# A nanobody interface on a Loigolactobacillus DUF2187 protein

Target, a DUF2187 domain-containing protein from Loigolactobacillus (possibly one domain of it): MSKSNAKVGMIVTVKATEDMQAPFKGRIEKVYENAALLTITDYDARDELNVKALHDKIVVSLKQLKKVS

Starting nanobody (VHH): EVQLLESGGGLVQPGGSLRLSCAASGFDFFLSYMSWVRQAPGKGPEWVSAISFLGDITDYADSVKGRFTISRDNSKNTLYLQMNSLRAEDTAVYYCAKGIPWEALRLGYRGQGTLVTVSS

The site spans two kinds of target surface. Strands supply Ala35, Leu37 and the run from Lys57 to Ser61, a largely nonpolar patch bordered by loop residue Tyr32. A helix supplies Leu49, Asn50, Ala53 and Leu54, with His55 just beyond it, and a nearby loop carries the acidic Glu18 and Asp19.

The starting binder covers the strands with Phe30, Leu31 and Phe53, and the helix with Tyr33, Ile100 and Trp102. Its Ile57 and Asp59 meet target His55, and its Lys98 pairs with target Glu18. Numbering is sequential along each chain and follows no antibody scheme.

All structures and outcomes here are computed rather than measured, with each effect drawn from a comparison of how a structure prediction model rates the interfaces. Each round mutates the working design, the best binder so far, and is judged against it.

## The nonpolar center and its CDR3 neighbor

Round 1 tests p.Phe53Ile in CDR2, and by the model the variant is far less likely to bind. Binder Phe53 lies against target Leu54, Ile58 and Val59, spanning helix and strand. With isoleucine, the model cannot place the nanobody reliably. Both residues are hydrophobic, so the position probably needs the breadth of a ring as well.

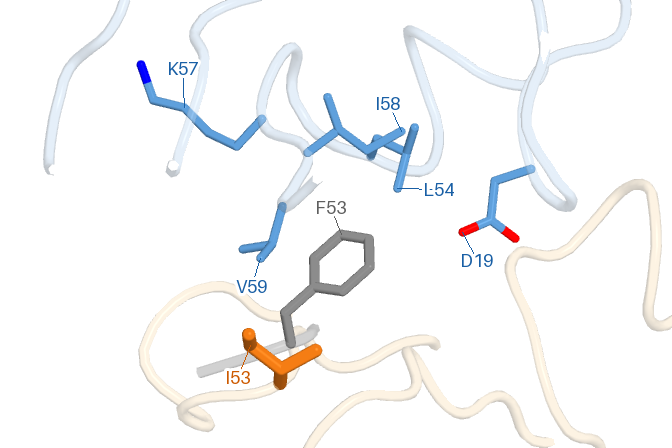
Close-up of p.Phe53Ile, with the old side chain gray, the new one orange, and target Asp19, Leu54, Lys57, Ile58 and Val59 blue. Here and below, any dashes link polar atoms that lie close in one sampled model; some don't hold up in repeat predictions, and the text doesn't count them.

In round 2, p.Leu31Val in CDR1 makes predicted binding less likely. Leucine reaches along target Val59, Val60 and Ser61, whereas valine keeps the valines but loses Ser61. Shorter and branched closer to the backbone, it seems to cover too little of the strand.

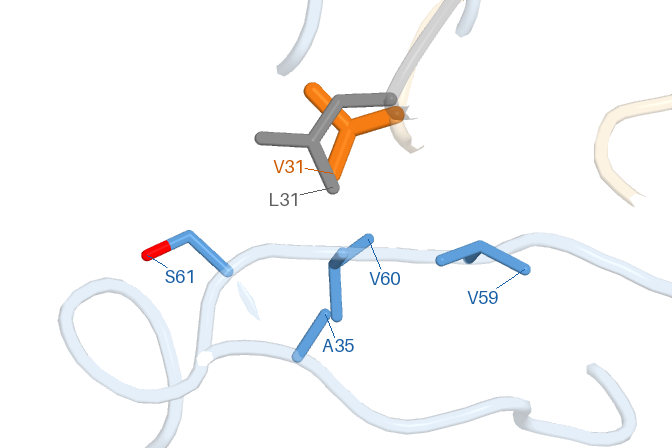
The p.Leu31Val mutation beside target Ala35, Val59, Val60 and Ser61.

Round 3 brings p.Ile100Leu in CDR3, which the model finds more likely to bind, and this becomes the working design. Leucine keeps the packing against target Asp19, Asn50, Ala53 and Leu54, though the backbone hydrogen bond to Asp19 disappears. Elsewhere, binder Leu54 comes to rest on target Leu37. The benefit may therefore come from a small change in how the whole nanobody sits.

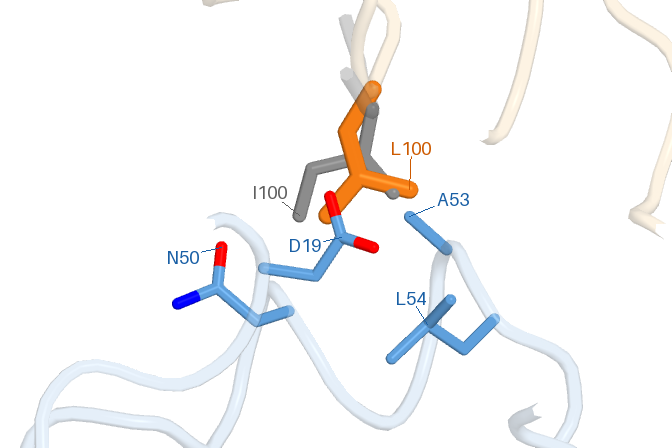
The p.Ile100Leu mutation among target Asp19, Asn50, Ala53 and Leu54.

Round 4 repeats p.Leu31Val, now alongside binder Leu100, and the result is far less likely to bind in the model. In this background Leu31 contacts target Val59 and Val60, while the valine variant has no dependable placement. Reach again appears to matter, and the cost of shortening depends on the rest of the binder.

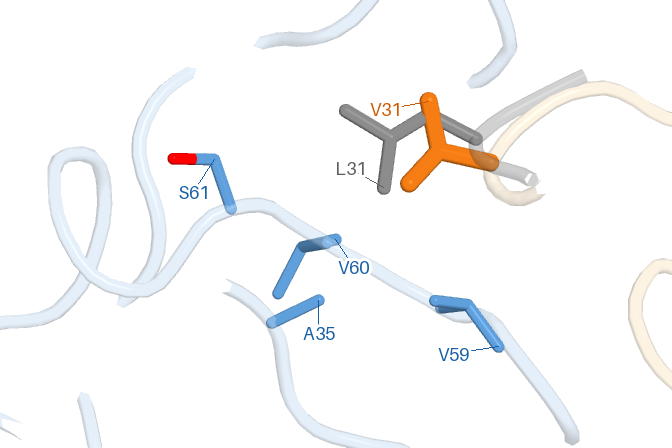
The p.Leu31Val variant laid onto the earlier design's pose, with target Ala35, Val59, Val60 and Ser61.

With p.Phe53Tyr in round 5, the model rates binding as more likely, and the mutation is carried forward. The CDR2 ring still rests on target Leu54, Ile58 and Val59, and the residue now hydrogen-bonds to target Asp19. Tyrosine suits a spot where nonpolar surface borders an acid, since it adds a donor without giving up the ring. That plausibly outweighs the contact binder Leu100 loses with target Ala53.

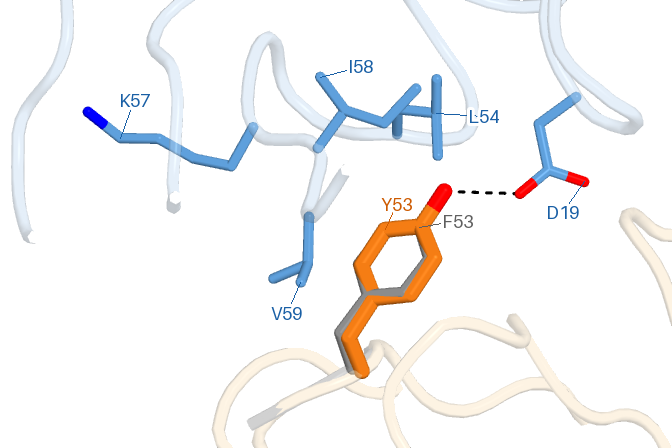
The p.Phe53Tyr mutation with target Asp19, Leu54, Ile58 and Val59.

## CDR1 and CDR2 along the strands and helix

Round 6 puts p.Phe30Asp into CDR1, leaving the nanobody far less likely to bind, by the model. Phenylalanine sits against target Tyr32 and Val59, and with aspartate no convincing complex emerges. A small carboxylate offers little packing surface and is costly to strip of water, either of which could explain the loss.

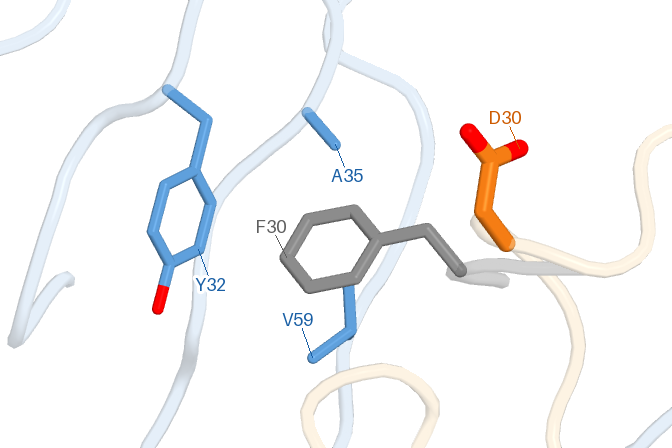
The p.Phe30Asp mutation near target Tyr32, Ala35 and Val59.

The variant in round 7, p.Tyr53His, is predicted to be less likely to bind. Histidine holds on to target Ile58 and Val59 but gives up both the packing on target Leu54 and the hydrogen bond to target Asp19. Its smaller, more polar ring apparently serves the strand side of this position without spanning the rest.

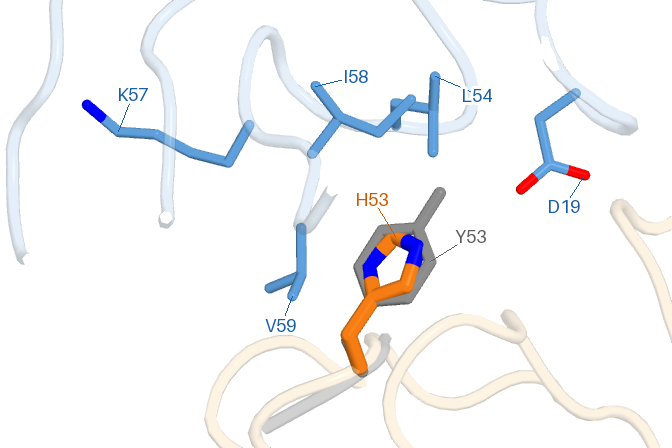
The p.Tyr53His mutation with target Asp19, Leu54, Ile58 and Val59.

Round 8 tries p.Leu54Ile in CDR2, and the modelled likelihood of binding is about the same. Binder Leu54 leans on target Leu37, while isoleucine only grazes target Tyr32, Leu37 and Val59. Loosening this contact has no clear cost, which suggests that it is peripheral and unlikely to explain round 3 alone. The working design keeps leucine.

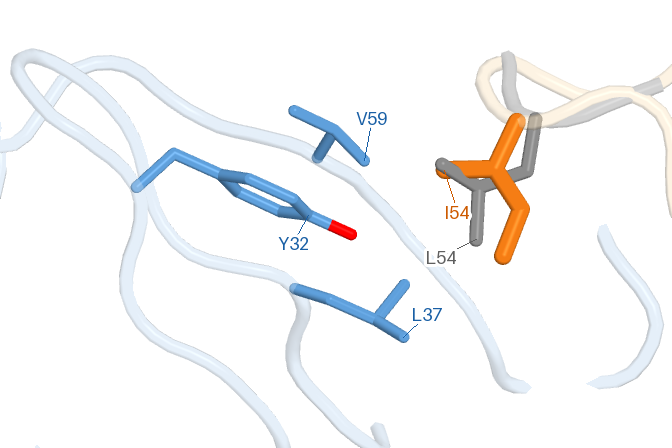
The binder's p.Leu54Ile mutation beside target Tyr32, Leu37 and Val59.

After p.Tyr53Ala in round 9, the model considers binding far less likely. A methyl group cannot replace the ring's contacts with target Leu54, Ile58 and Val59, or the hydrogen bond to target Asp19, and the predicted pose becomes uncertain. Together with the isoleucine and histidine results, this points to a need for a sizeable aromatic side chain.

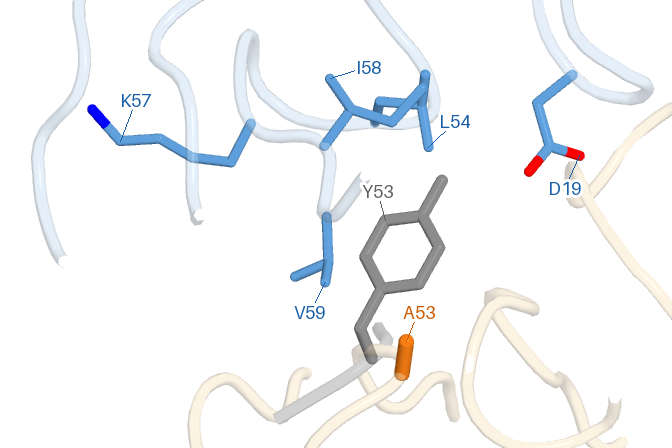
The p.Tyr53Ala mutation with target Asp19, Leu54, Ile58 and Val59.

Round 10 introduces p.Leu31Lys in CDR1, and this design is far less likely to bind according to the model. Leucine lies on target Val59 and Val60, but the lysine variant cannot be positioned with confidence. Lysine has ample length, so the likely problems are its charge and flexibility against a nonpolar stretch of strand.

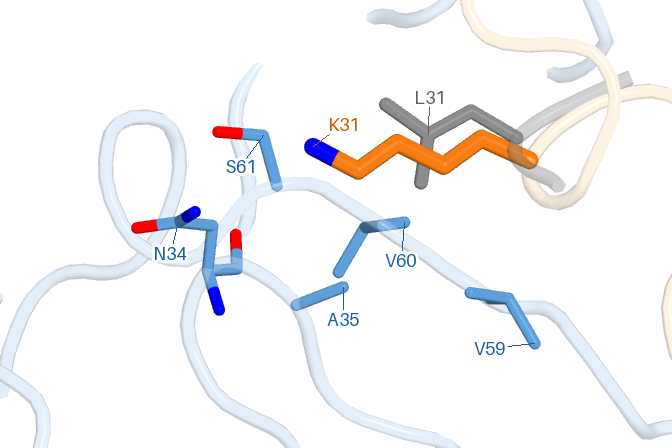
The p.Leu31Lys variant laid onto the earlier design's pose, with target Asn34, Ala35, Val59, Val60 and Ser61.

In round 11, p.Tyr33Asn in CDR1 makes the nanobody a far less likely binder in the prediction. Tyrosine packs against target Leu54 and hydrogen-bonds to the backbone of target Ala53. Asparagine yields no trustworthy pose. Its amide can form hydrogen bonds, but it is probably too short to reach the same backbone, and it has no ring to cover the leucine.

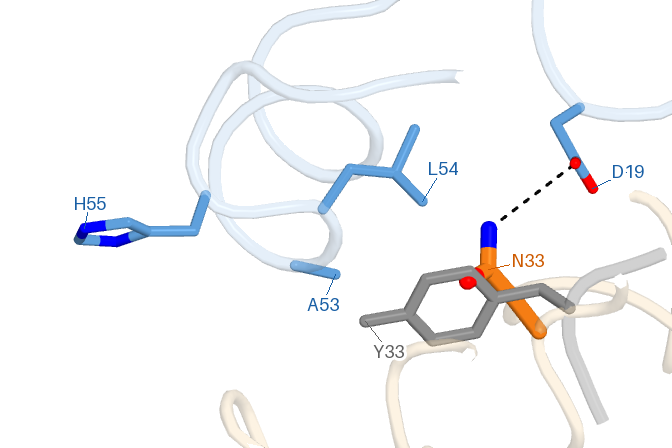
The p.Tyr33Asn mutation near target Asp19, Ala53, Leu54 and His55.

Round 12 tests p.Phe30Trp, which the model judges less likely to bind. Tryptophan retains target Tyr32 and Val59 and adds target Ala35. However, binder Leu31 loses target Val59 and Val60, and binder Leu54 parts from target Leu37. The larger ring seems to gain its own contact by displacing its neighbors, so a mutation has to be read across the whole interface.

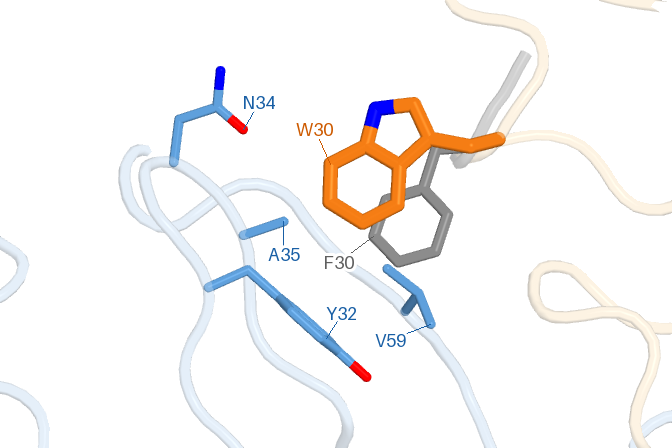
The p.Phe30Trp mutation among target Tyr32, Asn34, Ala35 and Val59.

## The acidic loop and the CDR1 contacts

For round 13 the mutation is p.Gly99Glu in CDR3, and computed binding is far less likely. Glycine only brushes target Asp19, and glutamate finds no lasting partner, although binder Pro101 gains contact with target Ala53. Repulsion from the acidic loop is one possible cause. Another is that adding a side chain disturbs a CDR3 shape that glycine allows.

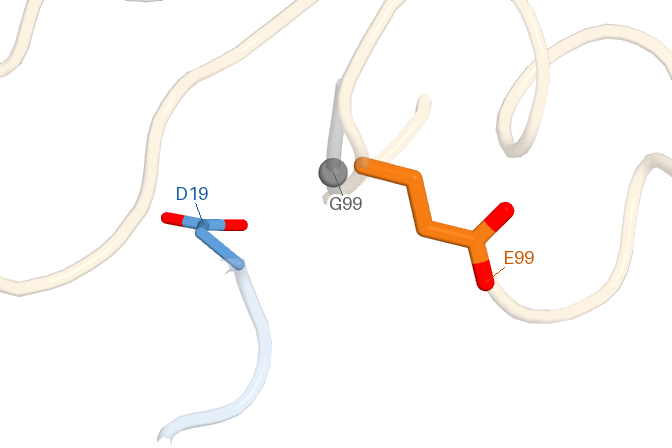
The p.Gly99Glu mutation beside target Asp19.

Round 14, p.Tyr33His, gives a variant that the model sees as far less likely to bind. No reliable arrangement replaces the one in which tyrosine bonds to the backbone of target Ala53 and covers target Leu54. An aromatic ring alone appears insufficient, perhaps because histidine cannot place a donor as far out as tyrosine's hydroxyl.

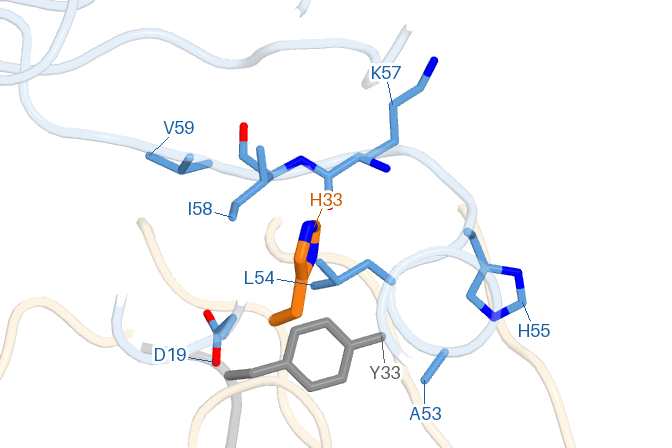
The p.Tyr33His mutation with target residues including Asp19, Ala53, Leu54 and His55.

With p.Gly99His in round 15, the nanobody is far less likely to bind, by the model. Histidine does pack against target Glu18, where glycine merely skims target Asp19, so the contacts do not explain the drop. Since an acidic and a largely neutral replacement both fare badly, the better inference is that CDR3 needs glycine's small size or backbone freedom.

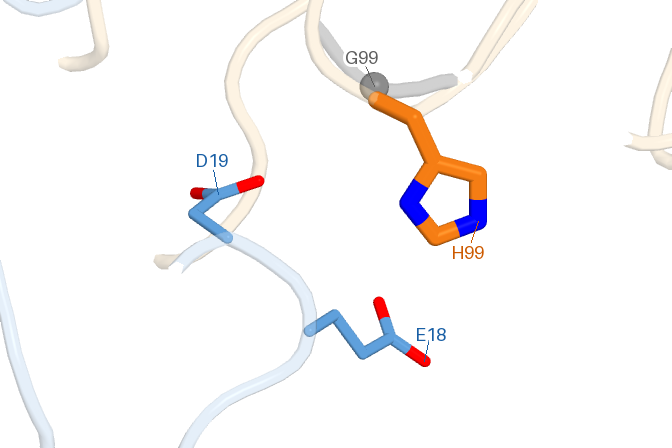
The p.Gly99His mutation beside target Glu18 and Asp19.

Round 16 places p.Leu31Tyr in CDR1, and binding becomes far less likely in the model. Tyrosine keeps target Val59 and Val60, adds target Ala35 and Ser61, and hydrogen-bonds to the backbone of target Asn34. Binder Leu54 also picks up target Tyr32. These gains do not account for the outcome, though fitting the bulky ring may strain the interface.

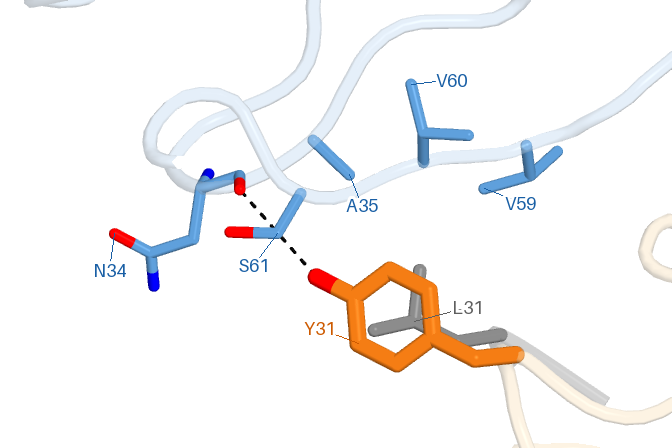
The p.Leu31Tyr mutation among target Asn34, Ala35, Val59, Val60 and Ser61.

In round 17, p.Lys98Glu in CDR3 produces a design predicted to be far less likely to bind. Lysine forms a salt bridge with target Glu18, and with glutamate the model settles on no credible pose. The reversal removes an attraction and presumably adds repulsion from target Glu18 and Asp19.

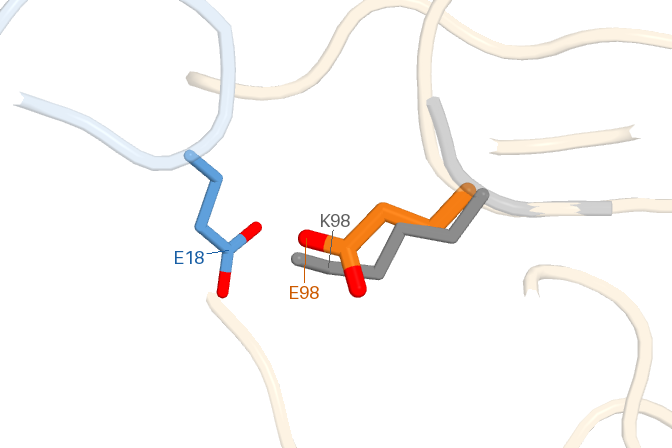
The p.Lys98Glu variant laid onto the earlier design's pose, with target Glu18.

## The helix face

Round 18 applies p.Leu100Ile in CDR3, and the model finds it more likely to bind, so it becomes the working design. Leucine contacts target Asp19, Asn50 and Leu54, while isoleucine trades Asp19 for target Ala53. This reverses round 3, but binder position 53 now holds tyrosine. With Tyr53 engaging target Asp19, position 100 may be more useful lying along the helix. The preference between these isomers appears to depend on their surroundings.

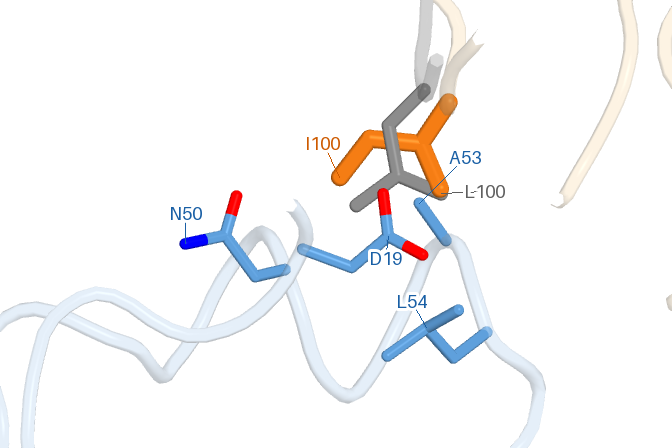
The p.Leu100Ile mutation among target Asp19, Asn50, Ala53 and Leu54.

Round 19 retests p.Tyr33His with binder Ile100 in place, and by the model it is far less likely to bind. This time histidine has a defined position against target Leu54, but it lacks tyrosine's hydrogen bond to the backbone of target Ala53. A large loss despite retained packing suggests that this bond is an important part of what Tyr33 contributes.

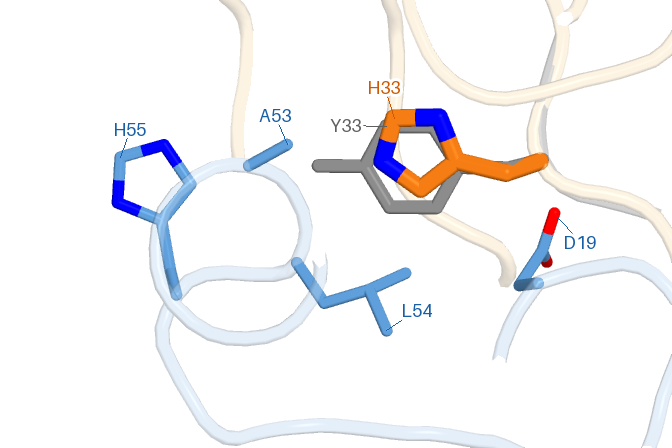
The p.Tyr33His mutation near target Asp19, Ala53, Leu54 and His55.

## The whole interface

The best design overall is the working design from round 18: EVQLLESGGGLVQPGGSLRLSCAASGFDFFLSYMSWVRQAPGKGPEWVSAISYLGDITDYADSVKGRFTISRDNSKNTLYLQMNSLRAEDTAVYYCAKGIPWEALRLGYRGQGTLVTVSS

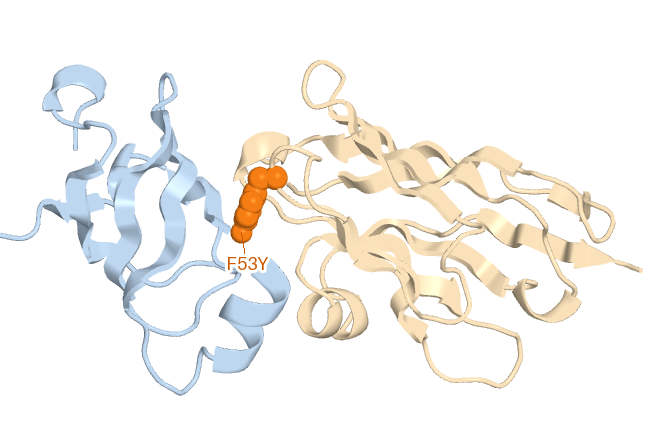
The whole final complex, with the target pale blue, the binder pale orange, and the side chain that differs from the start, Tyr53, as orange spheres.

Because binder position 100 returns to isoleucine, this design differs from the start only by p.Phe53Tyr. That single mutation makes it far more likely to bind, by the model, although confidence in the predicted interface is only moderate.

Over the target's strands, the predictions favor closely sized hydrophobic side chains. Tyrosine does best at binder position 53, covering target Leu54, Ile58 and Val59 while bonding to target Asp19. Phenylalanine is preferred at binder position 30, against target Tyr32, Ala35 and Val59, and leucine at position 31, along target Val59 to Ser61. Binder position 54 accepts leucine or isoleucine.

At the helix and acidic loop, the predictions favor binder Tyr33 for its reach to the backbone of target Ala53, Lys98 for its positive charge opposite target Glu18, and glycine at position 99. Binder position 100 suits a branched aliphatic residue, preferably isoleucine when Tyr53 is present. Binder Trp102 packs on target Leu49, Asn50 and Ala53 and hydrogen-bonds to Asn50, while binder Ile57 and Asp59 hold target His55. These last positions are never mutated, so their importance is untested.

The changes to avoid, by the model, are shrinking or removing the binder's rings at positions 33 and 53, placing charge at 30 or 31, reversing the charge at 98, and adding a sizeable side chain at 99. Shortening Leu31 is also disfavored, as is enlarging either Phe30 or Leu31, even when the bigger residue touches more of the target.